The binder covers an exposed strand edge and the neighbouring helix face of a bacterial OmpA family protein. It starts as a 72-residue minibinder that pairs its third strand with that edge and lays two helices alongside. Structures and outcomes here are all computed, with nothing measured.

Target sequence: MAGIKAQPGWLIVITGHTDATGKDENNLRLSRARASAVHDWIQHMGDIPSNCLAVQGLGASQPIESNDTEQGRSANRRVEIRLVPEAGACQSSTAGSGLQPLSHSATSNS

Starting binder: GEYEFDSDTIKSIHLERRNGRPTLVLEYKPNNPEAEEIMRLLEGKTKKELALREFFKEQLKKMIEEAIKEQQ

Computed backbone of the complex, before any changes:
Amino acid sequence: MAGIKAQPGWLIVITGHTDATGKDENNLRLSRARASAVHDWIQHMGDIPSNCLAVQGLGASQPIESNDTEQGRSANRRVEIRLVPEAGACQSSTAGSGLQPLSHSATSNS
Amino acid sequence: GEYEFDSDTIKSIHLERRNGRPTLVLEYKPNNPEAEEIMRLLEGKTKKELALREFFKEQLKKMIEEAIKEQQ
């Protein structure tokens, strides 16, 4: 676990991507699942609070290479991890300990 | 550097710059591994799996250090 630790004021953003084969809905689910696996590993192995991490699955919506060649599709099948400055991210809480749940469907705009 | 692993799931792990930010990239093989299988690779005990894990940790640390340094 050495070498990975919480960075107050910074957010570790983990984004999953697919190539453009298959259905958009399936690609979103797959990309999110892969990013979540990486997130879970980082969180558990580093004992890092969930307010230090964010997960996105973007499916095939942000290719970095052409989806018309196998070489380009291979490059698009990826998980990206970045550290971004975010005021309030990864801070010790002194009141109201929880982060908002990731249950956006429970608060959906119906 | 980039390091390519002999694994069924991960093609490469490399650090690069995207939109001016250090970004750690895990490329995976086209077999669409399940999320649980990715976790098994990162928690594995064989010499190859331990090497993958240590390289991932080293690259993640480098990515974090570069990002913070550039904010200064």

Each variant mutates the baseline, the best binder so far.

Against the baseline, leucine 26 to arginine, proline 33 to asparagine, isoleucine 64 to histidine and alanine 67 to leucine are predicted to leave a far poorer binder. No reliable pose emerges. Binder Leu26 normally rests on target Ile81, and binder Ile64 on target Gln7 and Leu83, so polar replacements may disrupt nonpolar packing.

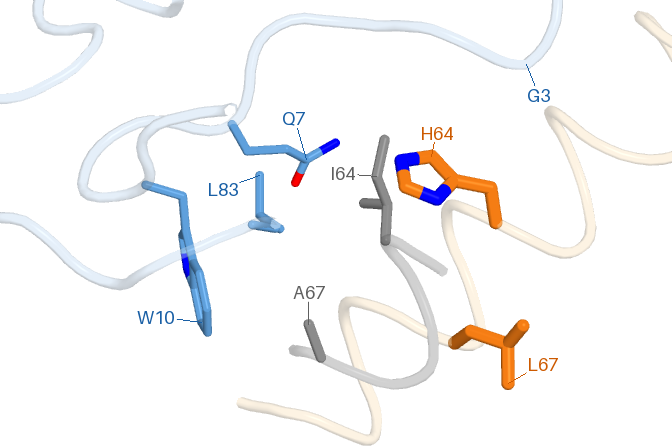
Isoleucine 64 to histidine and alanine 67 to leucine, overlaid on the earlier pose near target Gln7 and Leu83, with old side chains gray, new ones orange and target residues blue. These views use one predicted model apiece and draw its polar contacts as dashes; the description keeps to bonds found in a majority of the models.

Per the model, binding after arginine 21 to methionine, tyrosine 28 to phenylalanine, arginine 53 to histidine and glutamine 71 to asparagine barely moves. Binder Phe28 keeps the backbone hydrogen bond to target Arg77 and still meets Arg34, Arg78 and Val79, suggesting the hydroxyl is dispensable.

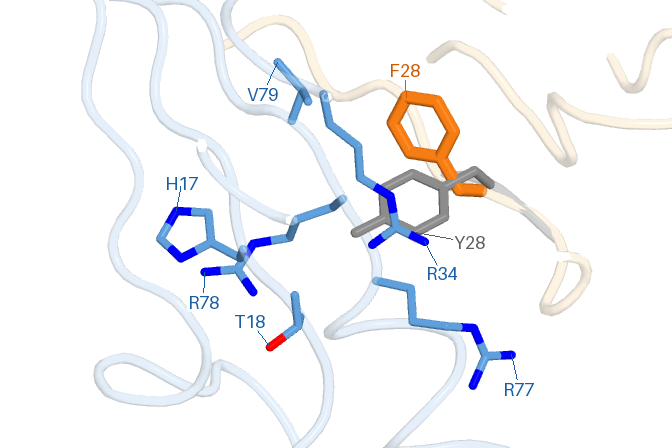
Tyrosine 28 to phenylalanine, with target Arg34, Arg77, Arg78 and Val79.

Proline 30 to serine with methionine 63 to leucine makes for a better predicted binder. Binder Ser30 gains a backbone hydrogen bond with target Arg34. In the second helix, binder Leu63 keeps target Ile81 and trades Arg82 for Leu83, a natural partner for a nonpolar side chain. Both mutations enter the baseline.

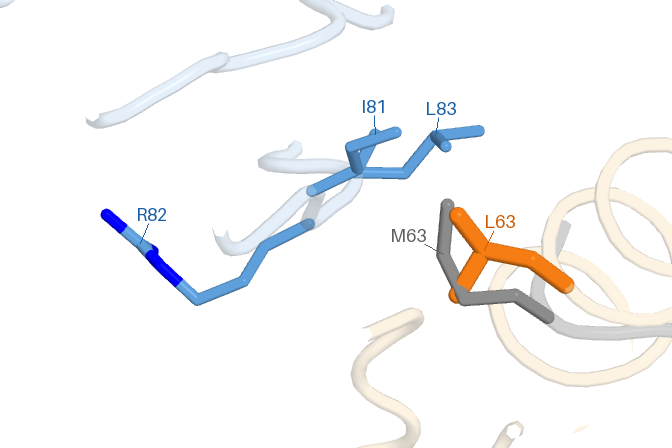
Methionine 63 to leucine, with target Ile81, Arg82 and Leu83.

Per the model, aspartate 6 to proline, proline 33 to valine and alanine 35 to glycine probably leave recognition intact. In the loop, binder Val33 gains a backbone hydrogen bond with target Arg34, but binder Ser30 loses its own, perhaps an even exchange.

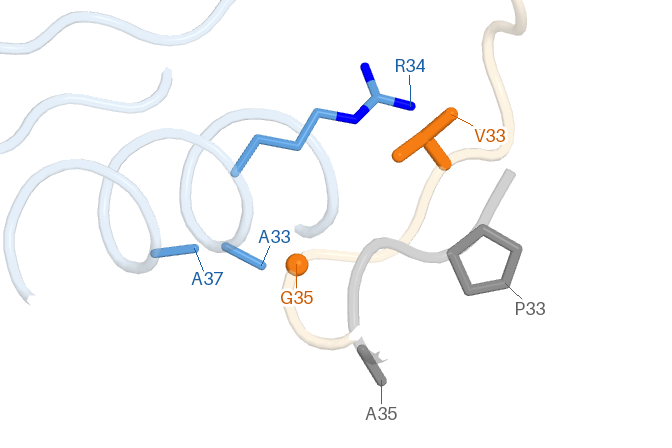
Proline 33 to valine and alanine 35 to glycine, with target Ala33, Arg34 and Ala37.

Arginine 18 to aspartate, leucine 26 to methionine and phenylalanine 56 to tyrosine are predicted to leave a poorer binder. Binder position 18 loses its salt bridge to target Glu80. Binder Met26 keeps its backbone pairing but no longer nestles against target Val79 and Ile81, while binder Tyr56 exchanges target Ile42 and Met45 for Val38. Any of these could contribute.

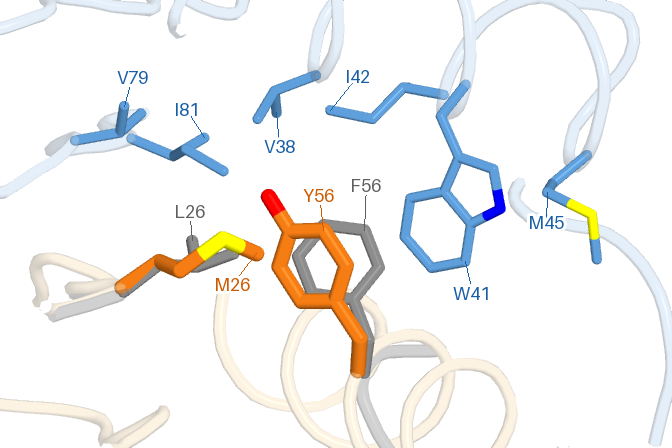
Phenylalanine 56 to tyrosine and leucine 26 to methionine, with target Trp41, Val79 and Ile81.

Modelled binding after serine 30 to tyrosine, alanine 51 to glutamate and leucine 63 to methionine moves neither up nor down. Binder Tyr30 preserves the backbone bond with target Arg34, and binder Met63 returns to target Ile81 and Arg82. Leucine at 63 therefore seems unlikely to explain the earlier gain alone.

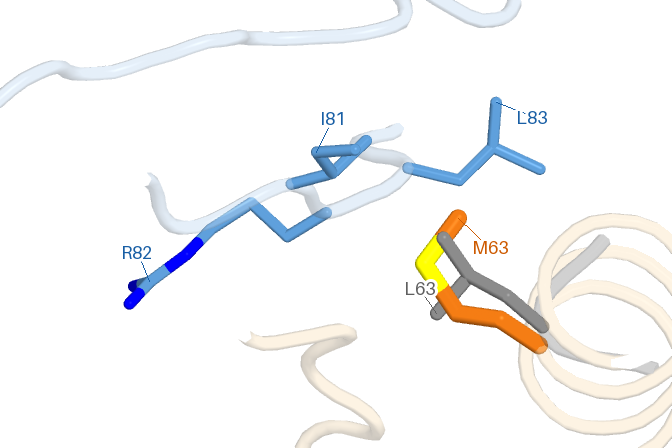
Leucine 63 to methionine, with target Ile81, Arg82 and Leu83.

Leucine 26 to glutamate with leucine 60 to alanine makes for a far worse predicted binder, which the model cannot place reliably. A charge replaces the leucine beside target Val79 and Ile81, and the side chain that reached target Ile4 and Ile42 is cut short. Both plausibly undermine hydrophobic packing.

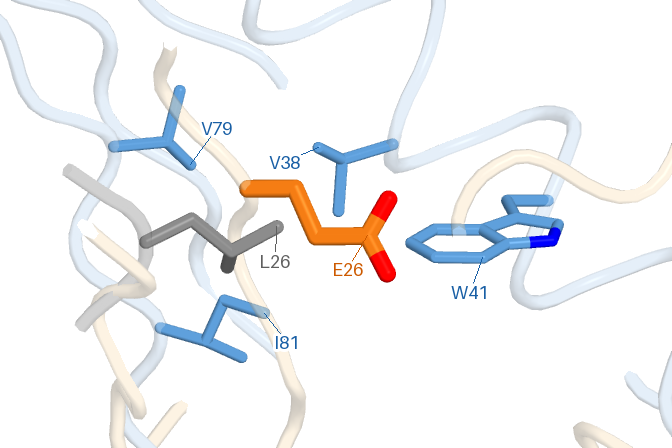
Leucine 26 to glutamate, overlaid on the earlier pose near target Val79 and Ile81.

Per the model, arginine 18 to glutamate, glutamate 34 to aspartate, leucine 41 to valine and lysine 57 to arginine probably leave recognition intact. Binder Arg57 meets target Ile4 and Met45 as the lysine does. The salt bridge to target Glu80 disappears again, so it appears expendable.

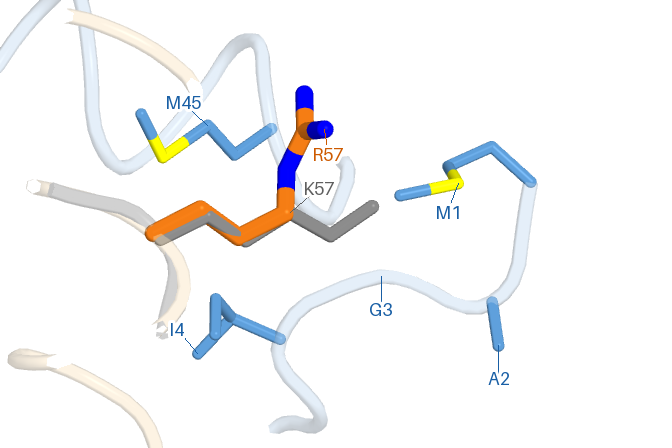
Lysine 57 to arginine, with target Ile4 and Met45.

Glutamate 27 to tyrosine, tyrosine 28 to leucine, proline 33 to valine and alanine 67 to serine are predicted to leave a better binder. Binder Tyr27 lies against target Ala75 and Arg78, which the glutamate hardly reached, and an aromatic ring suits an arginine's flat end. Binder Leu28 touches less than the tyrosine but retains its backbone bond to target Arg77. Binder Val33 bonds through its backbone to target Arg34, and binder Ser67 stays on target Leu83. The whole set carries forward.

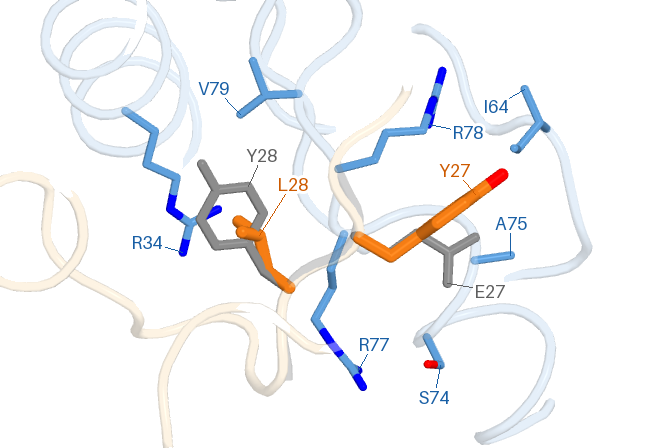
Tyrosine 28 to leucine and glutamate 27 to tyrosine, with target Arg34, Ala75, Arg77 and Arg78.

Modelled binding after leucine 24 to lysine and arginine 53 to tryptophan moves sharply downward. Binder Lys24 keeps its backbone pairing with target Ile81 but loses the side-chain contact, probably because a charge fits poorly there. Binder Trp53 spreads from target Trp41 onto Ile4, Ile42, Met45 and Gly46, yet the broader contact does not rescue the variant.

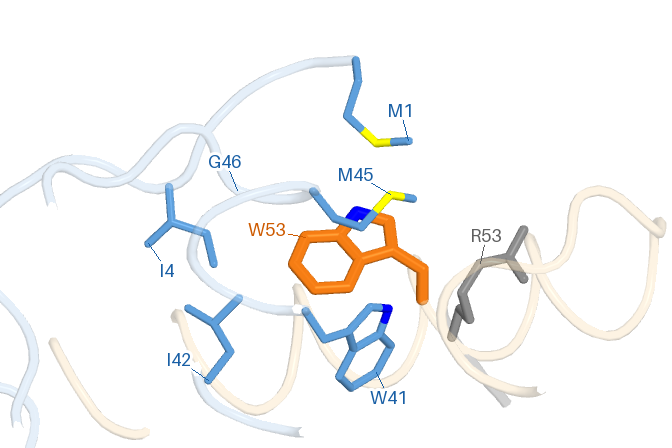
Arginine 53 to tryptophan, with target Ile4, Trp41, Ile42 and Met45.

Asparagine 31 to glutamine, alanine 35 to glycine and methionine 39 to threonine make for a better predicted binder and join the baseline. Binder Gln31 retains hydrogen bonds with target Asp19, Thr21, Asn27 and Arg34, while the smaller binder Gly35 and Thr39 only graze the target helix around Ala33 and Ala37. The contacts do not explain the gain.

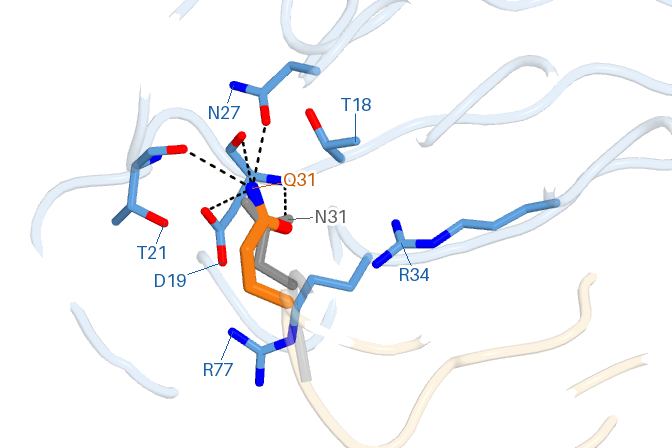
Asparagine 31 to glutamine, with target Asp19, Thr21, Asn27 and Arg34.

Per the model, leucine 24 to tryptophan, leucine 28 to glutamine, glutamate 34 to tyrosine and threonine 39 to aspartate probably impair recognition severely. Binder Trp24 still meets target Ile81, though its bulk may disturb neighbours, since binder Leu60 loses that contact. Binder Gln28 leaves target Arg34 and hydrogen-bonds to the Arg78 backbone, and binder Tyr34 forfeits a salt bridge to target Arg29.

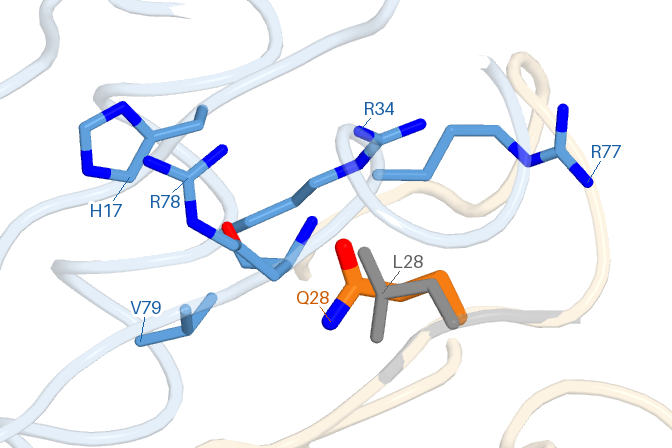
Leucine 28 to glutamine, with target Arg34, Arg77 and Arg78.

Threonine 39 to methionine with glutamine 71 to asparagine is predicted to leave the binder essentially unchanged. Binder Met39 reaches target Ala37, Asp40 and Trp41, and binder Asn71 stays on target Trp10. A small residue at 39 thus seems unnecessary.

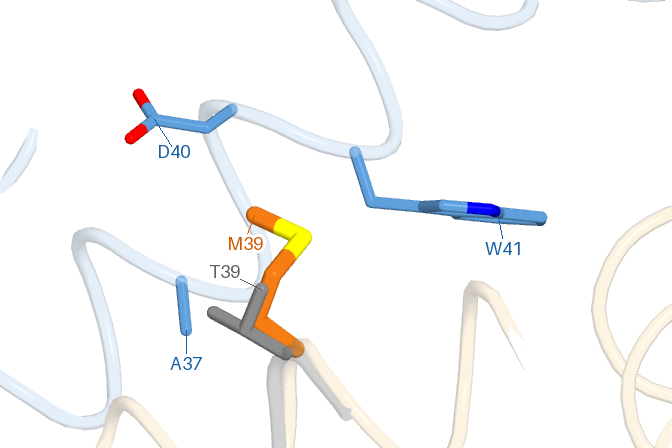
Threonine 39 to methionine, with target Ala37, Asp40 and Trp41.

Modelled binding after valine 25 to isoleucine, leucine 26 to serine, leucine 28 to glutamine and isoleucine 64 to asparagine falls steeply, and no dependable pose remains. The pairing strand turns more polar, as does the helix position facing target Ile4, Gln7 and Leu83. Lost hydrophobic packing is the likely cause.

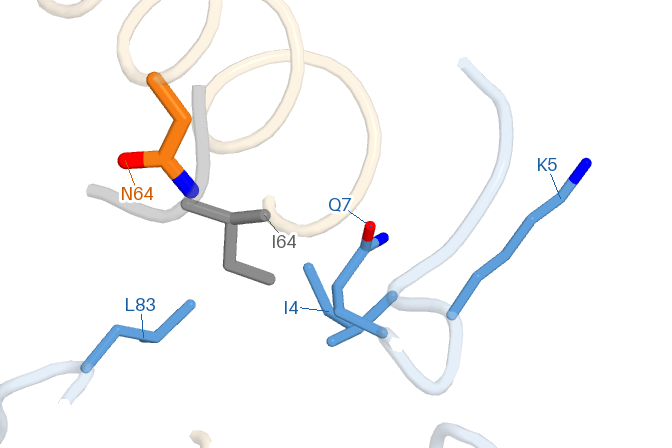
Isoleucine 64 to asparagine, overlaid on the earlier pose near target Ile4, Gln7 and Leu83.

Lysine 29 to proline with lysine 61 to glutamate makes for about the same predicted binder. Binder Pro29 adds a backbone hydrogen bond with target Arg77, and binder Glu61 settles against target Gly3 and Ile4, but binder Lys57 leaves target Trp41.

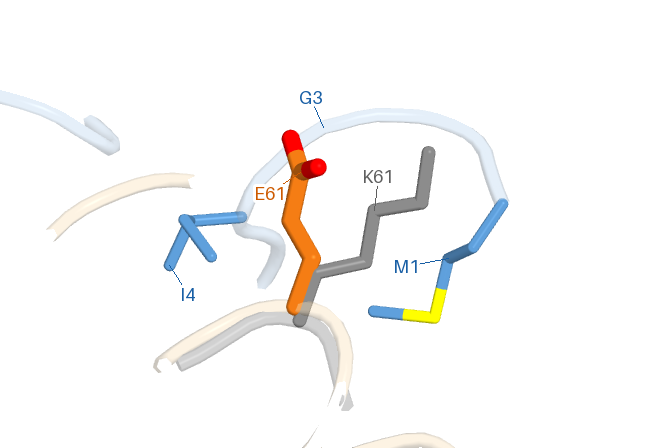
Lysine 61 to glutamate, with target Met1, Gly3 and Ile4.

Per the model, alanine 51 to lysine, lysine 61 to glutamate and glutamine 71 to asparagine probably leave recognition intact. Binder Glu61 repeats its contacts, and binder position 51 stays clear of the target, which may be why it accepts either charge.

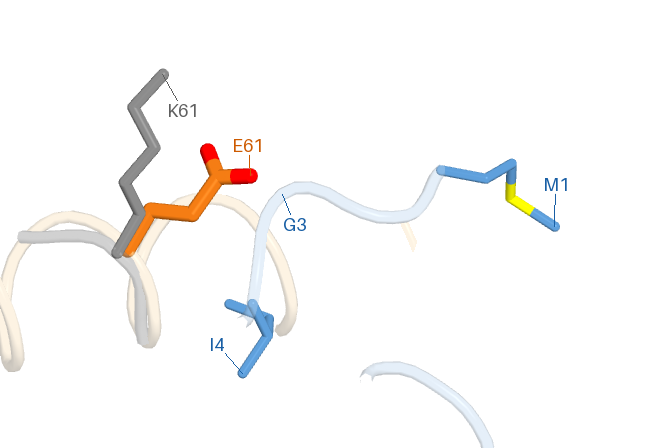
Lysine 61 to glutamate, beside target Gly3 and Ile4.

Asparagine 32 to aspartate, threonine 39 to methionine and glutamine 71 to asparagine are predicted to leave the binder much as it is. Despite its negative charge, binder Asp32 only brushes target Arg34, and either amide at binder position 71 reaches target Trp10.

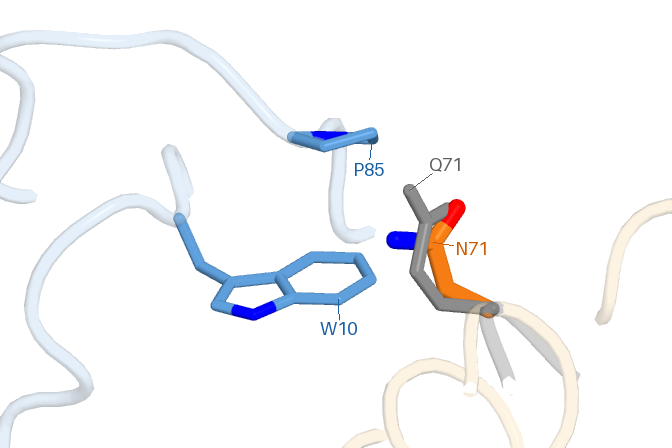
Glutamine 71 to asparagine, with target Trp10 and Pro85.

Modelled binding after arginine 18 to valine, proline 22 to isoleucine, threonine 23 to tyrosine and leucine 28 to tyrosine moves downward. Binder Val18 loses target Ile64 and Glu80. Binder Tyr28 adds hydrogen bonds to target Arg34 and the His17 backbone, while binder Leu60 slips off target Ile81. Earlier baselines carry Tyr28 and tolerate losing Arg18, so the cause is unclear.

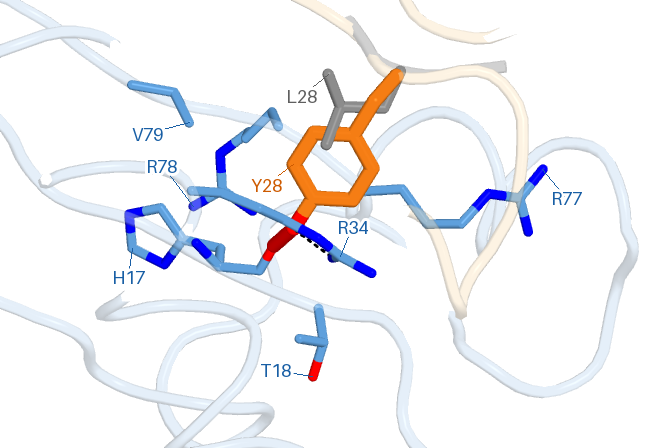
Leucine 28 to tyrosine, with target His17, Arg34, Arg77, Arg78 and Val79.

Leucine 24 to phenylalanine, glycine 35 to methionine, leucine 42 to methionine and isoleucine 68 to valine make for a worse predicted binder. Binder Met42 extends to target His44 and Met45 but loses a backbone bond with Trp41, and binder Val68 no longer reaches target Gln7. As with tryptophan at 24, binder Leu60 leaves target Ile81, hinting at crowding.

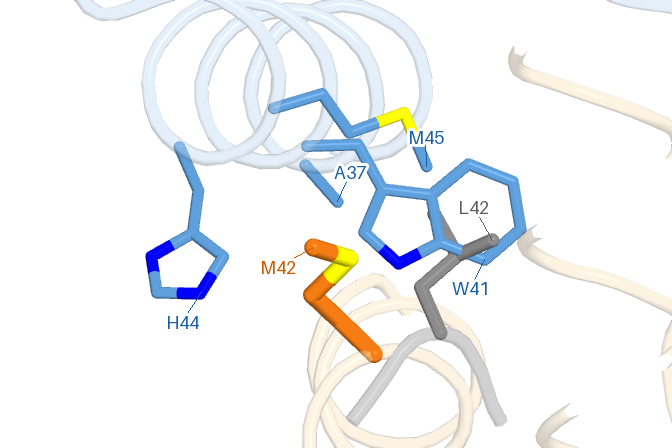
Leucine 42 to methionine, with target Trp41, His44 and Met45.

The best design is the baseline that introduces binder Gln31, Gly35 and Thr39. It is predicted to bind far better than the start, with a confidently modelled interface.

Final binder: GEYEFDSDTIKSIHLERRNGRPTLVLYLKSQNVEGEEITRLLEGKTKKELALREFFKEQLKKLIEESIKEQQ

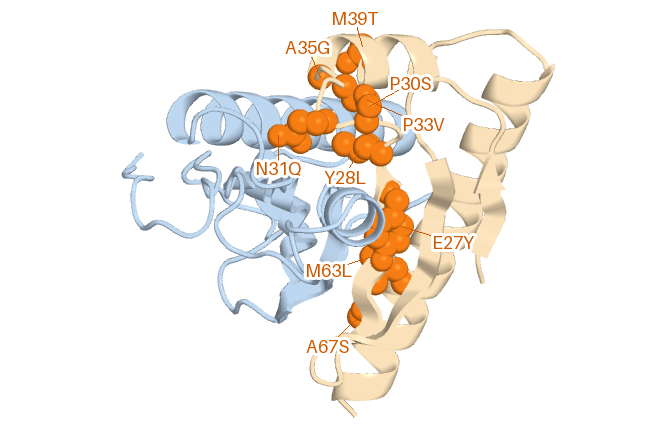
The final complex, with the target pale blue, the binder pale orange and side chains that differ from the start as orange spheres.

The predictions favor a binder strand whose positions 24, 26 and 28 pair by backbone with target Ile81, Val79 and Arg77. They favor leucine at 24 and 26, and a largely nonpolar side chain at 28, with tyrosine at 27 over target Arg78 and an amide at 31 by target Asp19. From the second helix, they favor hydrophobic side chains at 56, 60, 63 and 64 covering target Ile4, Trp41, Ile42, Ile81 and Leu83. Binder positions 51, 61 and 71 look permissive.

Because mutations always arrive in groups, individual preferences remain inferences. Even so, the predictions argue against charged or polar residues at 26 and 64, lysine or aromatic bulk at 24, glutamine at 28 and alanine at 60, and against treating added contact as evidence of better binding.